# Substitutions in a minibinder for a Marinobacter TPR protein

The site on the tetratricopeptide TPR_2 repeat protein-like protein from Marinobacter posed a problem of mixed chemistry. Its helices presented tyrosines, valines and alanines among charged and amide side chains, so a binder had to cover nonpolar surface without leaving polar groups unpaired.

Target sequence: MEKINNDTRFFSRLWTVVWGSLFGLMLTGCAAFSAQEPSVDAGQSSDMIISCSDVIQPEHQVELDAIDGLIESRRYYAGLAKLESLSFDTQAHWLRWAQLLGQVDQLAHSEKIFRAVAGECGSYKAYHGLGVVYVKQQKLDRAVEILSTAKDLAPADASVRNDYGYALMRIGRYDRAAFELRTAFELSEGNASSRQNMIAAYYLVGGDASLSNLQREVGMTDDQIQRGRALARTLLEEAP

Starting minibinder, 73 residues: MKTFEELKKEIDDLSFEEKIELEEQLFEELDEEDEEPDHSWPAWRIGINGELSSYPSVPEALARLLKEIKEKK

Predicted starting complex, target first:
């Protein structure tokens, strides 16, 4: 999973509505699920039948690798178009779909799919994705709750710990955020984004004194400390 | 010359196919650049709108590419 920049400029709710309108034909198909699929089920069966299969056949591997290549090269619209041309035979297909929808700022649709996968499959990846969508939607209390569930299911997943710690930082729980982000940094063996988030959390806990102690303990460069401090100041300026 | 908010509104007005074209051209240019993105919040890719704020060269490239796409209309 590639890193996400905190500077979100997603003001394209109109863009989400446009996508919803394009798929709106399916809203009137079945009364039983219209409340959960406001305009999003284009190209799938009339019922949203989630596959929870973790079995990846060779043909699935080829097509999922192609999707992952597009994601890695930041071709999210192209990745979404290609994925929607496929049969969703595995949980990974559904998870990629929800992820790509979030990447193209269709957050309501992404949320709906992650929630459905979490409900049907109970996988930590679905809870993780749902929590990230809640962060993007500024639903920070809900994000913390769902990411806590993902963390309980996968306590050694560095990305889950990082995103949980980030969400805690966003709601002002700085001591707990610092703990989770330190854990993420160690689990990822020094990942740069976890480092920057960890430094920001330590600054929010105890200012420059806290950073001096961290720098001595972990051996960070002055530039790394500066980037984390700058992030912390940005978060304080953006706090509601 | 245009602000990021103005550019974002222009992106939102594109058709889906035009967004794919913009995305392809923009990130081909970025893939040839030796730029590092900002690493704040790493779990997800932030999408095309978030990527616009992550790279110093993006605003100029975006303004040029949007003009080219609009001139095809």
């Amino acid at each position: 999973m590639e890193k996400i920049n905190n500077d979100t400029r997603f003001f394209s709710r109109l863009w989400t509505v446009v996508w919803g309108s394009l798929f709106g034909l399916m809203l009137t198909g079945c009364a039983a699920f219209s409340a959960q699929e406001p305009s999003v089920d284009a190209g799938q069966s009339s019922d949203m039948i989630i596959s929870c299969s973790d079995v990846i056949q060779p043909e699935h591997q080829v097509e999922l690798d192609a999707i992952d290549g597009l994601i890695e090269s930041r071709r999210y619209y192209a990745g979404l178009a290609k994925l929607e041309s496929l049969s969703f035979d595995t949980q990974a297909h559904w998870l990629r779909w929800a992820q790509l929808l979030g990447q193209v700022d269709q957050l309501a649709h992404s949320e709906k799919i992650f929630r459905a996968v979490a409900g049907e499959c109970g996988s930590y990846k679905a809870y993780h994705g749902l929590g990230v969508v809640y962060v993007k939607q500024q639903k920070l209390d809900r994000a913390v709750e769902i990411l806590s569930t993902a963390k309980d299911l996968a306590p050694a997943d560095a990305s889950v710990r990082n995103d949980y710690g980030y969400a805690l930082m966003r709601i002002g729980r700085y001591d707990r955020a610092a703990f989770e982000l330190r854990t993420a940094f160690e689990l990822s063996e020094g990942n740069a984004s976890s480092r920057q988030n960890m430094i920001a959390a330590y600054y929010l806990v105890g200012g420059d004194a806290s950073l001096s102690n961290l720098q001595r303990e972990v051996g960070m460069t002055d530039d790394q400390i500066q980037r984390g401090r700058a992030l912390a100041r940005t978060l304080l300026e953006e706090a509601p | 010359m245009k602000t990021f908010e103005e550019l974002k509104k222009e992106i939102d007005d594109l058709s889906f196919e035009e967004k794919i074209e913009l995305e392809e051209q923009l990130f081909e240019e970025l893939d040839e650049e030796d730029e590092e993105p900002d690493h704040s919040w790493p779990a997800w890719r932030i999408g095309i709108n978030g990527e616009l704020s992550s790279y110093p060269s993006v605003p100029e490239a975006l303004a040029r590419l949007l003009k080219e796409i609009k001139e095809k209309k």

At the outset, the binder's second helix lay against target R74 to A81, while a binder loop carried W41 and W44 toward target V132 and K136. A script chose the substitutions, and each variant was compared with the baseline, the best design up to that point. All structures and binding effects were computed rather than measured, and may be mistaken.

## W41S + R45G

W41S + R45G left predicted affinity about the same and was not kept. In the binder loop, W41 had covered target V132, V135, K136 and Y166, whereas serine found no lasting partner. G45 gave up the packing against target Y76 and the backbone hydrogen bond to Q103. The binder shifted and brought its E24 against target R75, which may have offset these losses.

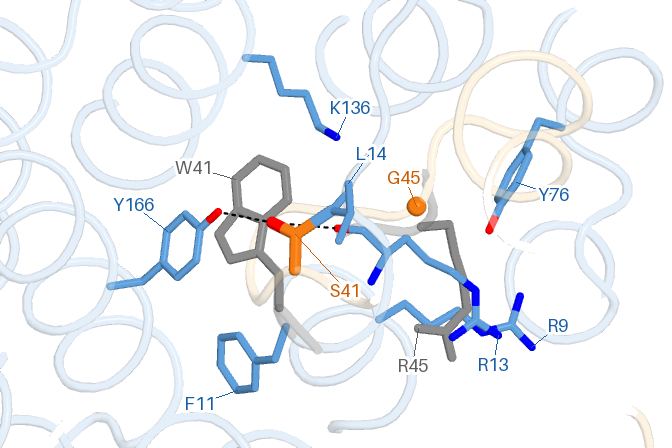
W41S + R45G near target Y76, K136 and Y166, with old side chains in gray, new ones in orange and target residues in blue. Dashes in these pictures mark polar contacts in a single prediction; the text follows the consensus of the predictions, so the two can differ.

## E24D + P42L

With E24D + P42L, predicted affinity was far higher, and this variant became the baseline. On the second helix, E24 had only grazed target R75, but the shorter aspartate formed a salt bridge and a backbone hydrogen bond with it. In the loop, P42 had lacked a steady partner, while leucine nestled against target V132, V135, K136, D163 and Y166. The binder also moved, pairing its K8 with target D105. Both charge pairing and nonpolar burial plausibly helped, but their shares could not be separated.

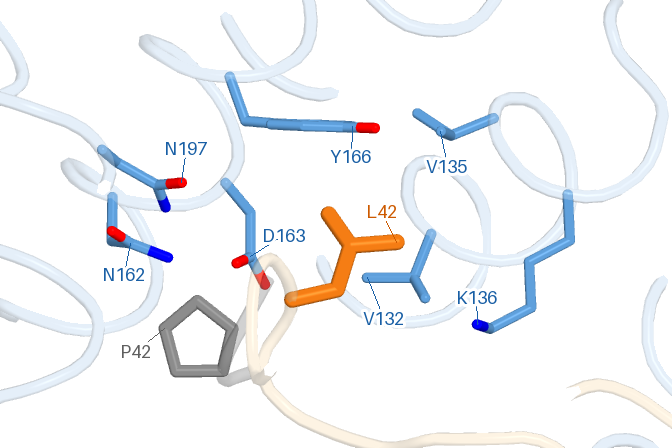
P42L among target V132, V135, K136, D163 and Y166.

## K8Q + I48V

K8Q + I48V was computed to be strongly unfavorable. The binder could not be placed reliably, leaving only the old contacts to reason from. Glutamine removed the first-helix charge that had paired with target D105, and valine shortened a loop side chain resting on target Y77. Either loss may have mattered.

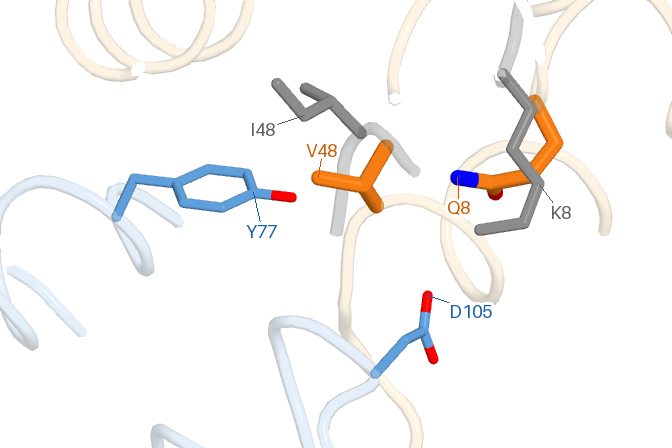
K8Q + I48V with target Y77 and D105.

## F16I + E51I

Computed binding went down sharply with F16I + E51I, and no dependable arrangement emerged. On the second helix, F16 had covered target Y77, L80 and A81, a patch that a branched isoleucine might fit less well than a flat ring. In the loop, I51 could not reproduce the salt bridge from E51 to target K136.

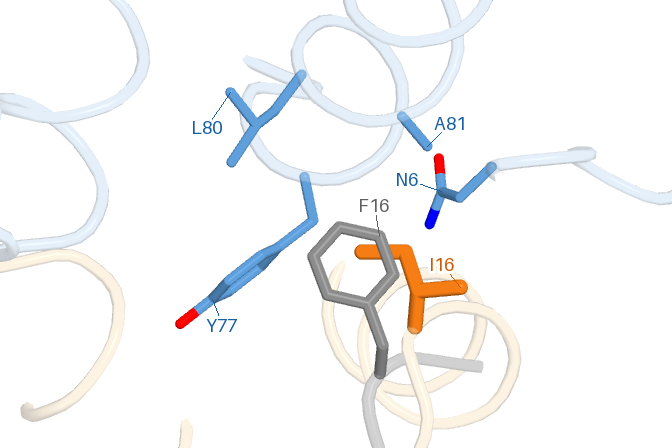
F16I beside target Y77, L80 and A81.

## I20N + E28W + R45K + I46F

I20N + E28W + R45K + I46F was predicted to destabilize the complex severely, leaving its geometry uncertain. Binder I20 had sat against target Y77 and A78, where a polar amide would probably be costly to bury. Loop residue I46 had met target D105, L107 and K136, and phenylalanine may have crowded them. Binder E28 and R45 had made only marginal contact, though no substitution could be singled out.

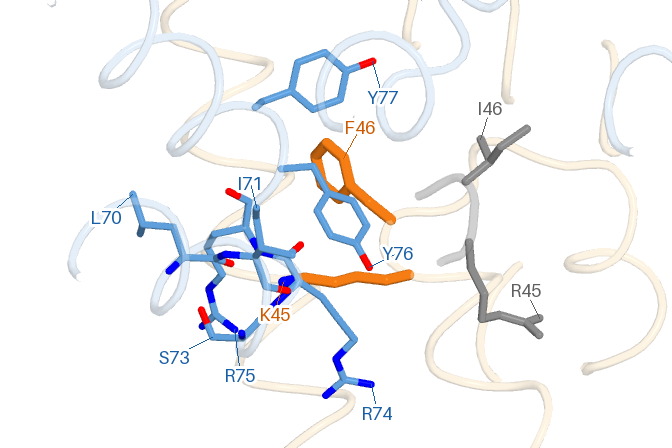
R45K + I46F laid onto the earlier design's pose, near target R74, R75, Y76 and Y77.

## E23Q + L42F

The modelled interface deteriorated greatly with E23Q + L42F, and the binder had no trustworthy position. Its E23 had hydrogen-bonded to the backbone of target Y76 and Y77 at the start of a helix, where exposed NH groups generally favor a carboxylate over a neutral amide. Phenylalanine may also have been too bulky for the space L42 occupied by target V135 and Y166.

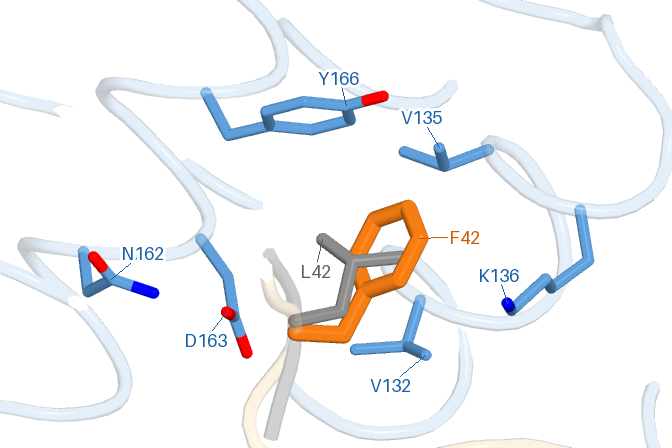
L42F with target V132, V135, K136 and Y166.

## H39G + W41S + R45G + L65I

H39G + W41S + R45G + L65I was computed to be favorable, and all four substitutions entered the baseline. S41 lost tryptophan's contact with target L231 but kept Y166 and the backbone hydrogen bonds to N162 and N197, adding a side-chain bond to N197. G45 made a backbone hydrogen bond to target Q103, which arginine had only brushed. Binder position 39 still skimmed target Q196, and position 65 in the fourth helix stayed off the interface.

W41S + R45G had been neutral earlier. Perhaps L42, having taken over target V135, made the tryptophan dispensable, although H39G or L65I could also have contributed.

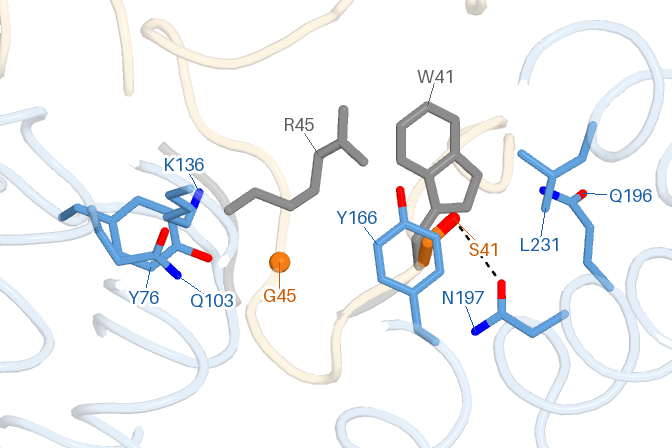
W41S + R45G with target Q103, Y166, N197 and L231.

## E23R + S41E

Predicted affinity was far lower for E23R + S41E, with no reliable binding geometry. Arginine reversed the charge facing the backbone of target Y76, Y77 and A78, and its side chain could not accept those hydrogen bonds. Glutamate put a longer, charged group where serine had bonded to target N197, possibly a second mismatch.

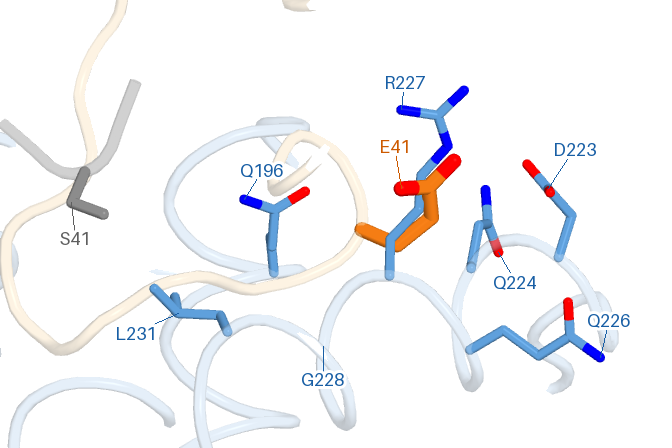
S41E laid onto the earlier design's pose, with target Q196, R227 and L231.

## I48Y + N49L

I48Y + N49L was predicted to destabilize the complex greatly. Both loop residues had engaged target Y77, I48 through nonpolar contact and N49 through a hydrogen bond. Tyrosine lay against target D105 and K136 instead, and leucine made no persistent contact. As the binder shifted, its W44 lost target G102 and V133 while gaining G129. Releasing Y77 probably accounted for part of the decline.

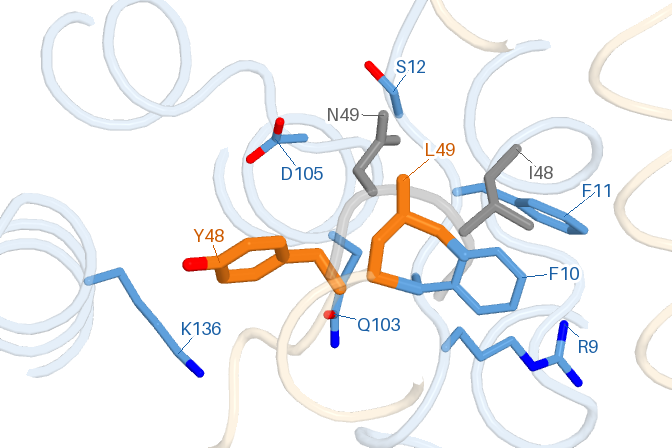
I48Y + N49L near target Q103, D105 and K136, with the old binder laid onto the new pose.

## E23Y + N49Q

For E23Y + N49Q, computed binding went down steeply and the binder's placement was unresolved. Tyrosine replaced the carboxylate that had capped the target helix at Y76 to A78. Glutamine kept the amide of binder N49, but its extra length may have misaligned the hydrogen bond to target Y77.

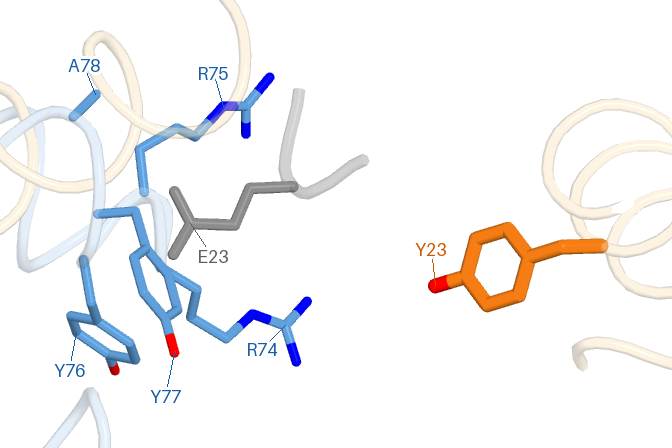
E23Y laid onto the earlier design's pose, beside target R74 to A78.

## K19R + F27N + L42N + V58Y

K19R + F27N + L42N + V58Y was computed to be highly unfavorable and yielded no credible complex. Binder K19 had leaned on target Y77, F27 on R74, and L42 on V135, D163 and Y166, while V58 had no regular partner. Exchanging two hydrophobic contact residues for asparagine was a plausible cause, though not an isolated one.

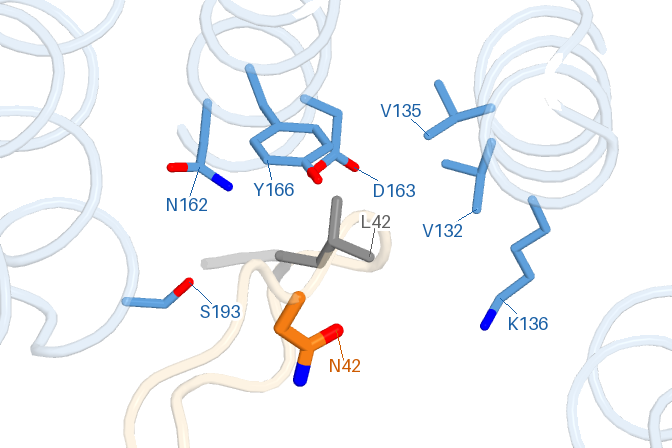
L42N among target V135, D163 and Y166.

## F27Q + D38W + G39Q + W44Q

Predicted affinity was much lower with F27Q + D38W + G39Q + W44Q, and the new contacts could not be established. Binder W44 had filled a pocket lined by target Q99, G102, Q103, F114, V132, V133 and K136, which a smaller, polar glutamine would probably fill poorly. The variant also removed the ring against target R74 and the charge paired with target R227, and added bulk near target Q196.

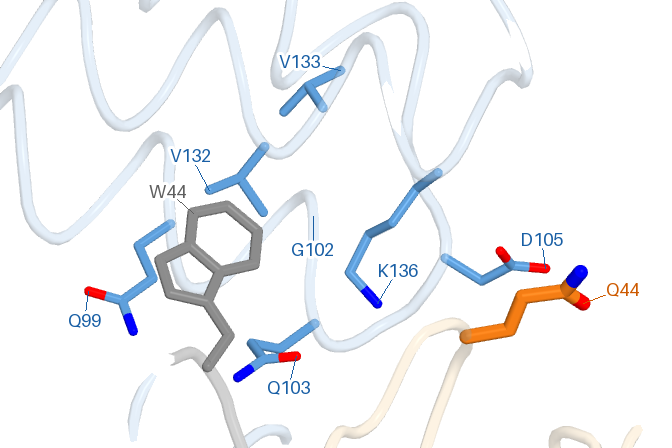
W44Q laid onto the earlier design's pose, among target Q99, G102, V132 and V133.

## P37L + A43S

The modelled interface improved with P37L + A43S, which became the baseline. In the loop, serine preserved alanine's contact with target S159 and backbone hydrogen bond to D163, and its hydroxyl added another bond to D163. Position 37, in the third helix, only skirted target R74 before and after. The new hydrogen bond was the more visible explanation, but the binder also shifted, and removing proline may have contributed.

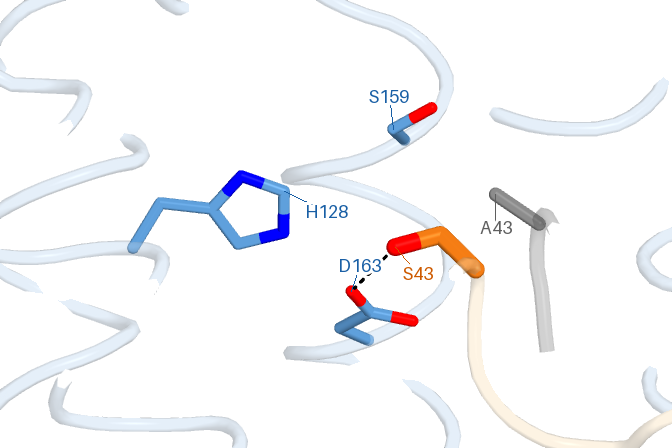
A43S with target H128, S159 and D163.

## F16M + I46P

Computed binding went down with F16M + I46P. Methionine still reached target Y77 and A81 but no longer L80. Proline, which lacks a backbone NH and restricts loop shape, lost the backbone hydrogen bond from I46 to target R74. The repositioned binder gained bonds to target D105 and Y76, apparently too little to compensate.

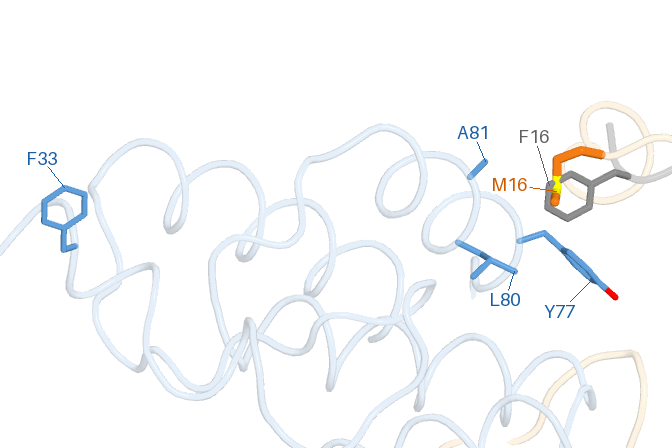
F16M beside target Y77, L80 and A81.

## E28D + L37E + L52N + S57G

E28D + L37E + L52N + S57G was computed to be unfavorable. D28 turned a glancing contact with target R75 into a salt bridge, while the other substituted positions touched the target little or not at all. With the binder displaced, its S43 lost target S159 and its W44 lost F114, but other contacts formed. The contacts did not clearly explain the result.

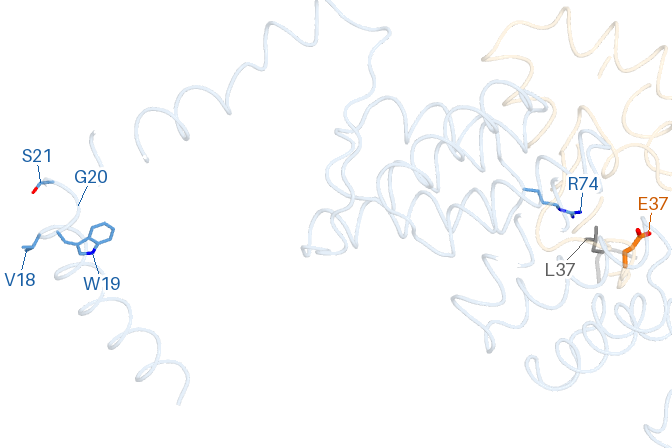
L37E with target W19, G20 and R74.

## The resulting design

The best design came from the P37L + A43S variant and carried E24D + P37L + H39G + W41S + P42L + A43S + R45G + L65I. Its predicted affinity was far higher than that of the starting design, and its interface was modelled with confidence.

Final sequence: MKTFEELKKEIDDLSFEEKIELEDQLFEELDEEDEELDGSSLSWGIGINGELSSYPSVPEALARILKEIKEKK

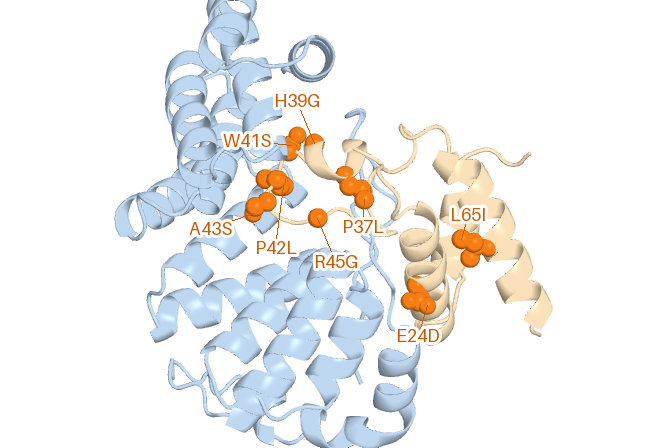
The whole final complex, with the target in pale blue, the binder in pale orange and side chains that differ from the start as orange spheres.

## What the predictions favored

On the binder's second helix, the predictions favored hydrophobic F16 and I20 around target Y77, F27 against R74, and acidic D24 beside R75. Glutamate at binder position 23 capped the target helix at Y76 to A78. Every variant replacing it had far lower predicted affinity, although each carried another substitution.

In the binder loop, they favored leucine at 42 against target V135 and Y166, and tryptophan at 44 in the pocket by target F114, V132 and V133. Around these anchors, small S41, S43 and G45 hydrogen-bonded to target N197, D163 and Q103 respectively, while binder I48 and N49 held target Y77.

Because substitutions always came in groups, the rules for single positions remained inferences. The predictions argued against removing the carboxylate at 23, making the hydrophobic anchors polar, replacing the ring at 16, or drawing the loop away from target Y77. Extra salt bridges were no guarantee of higher predicted affinity.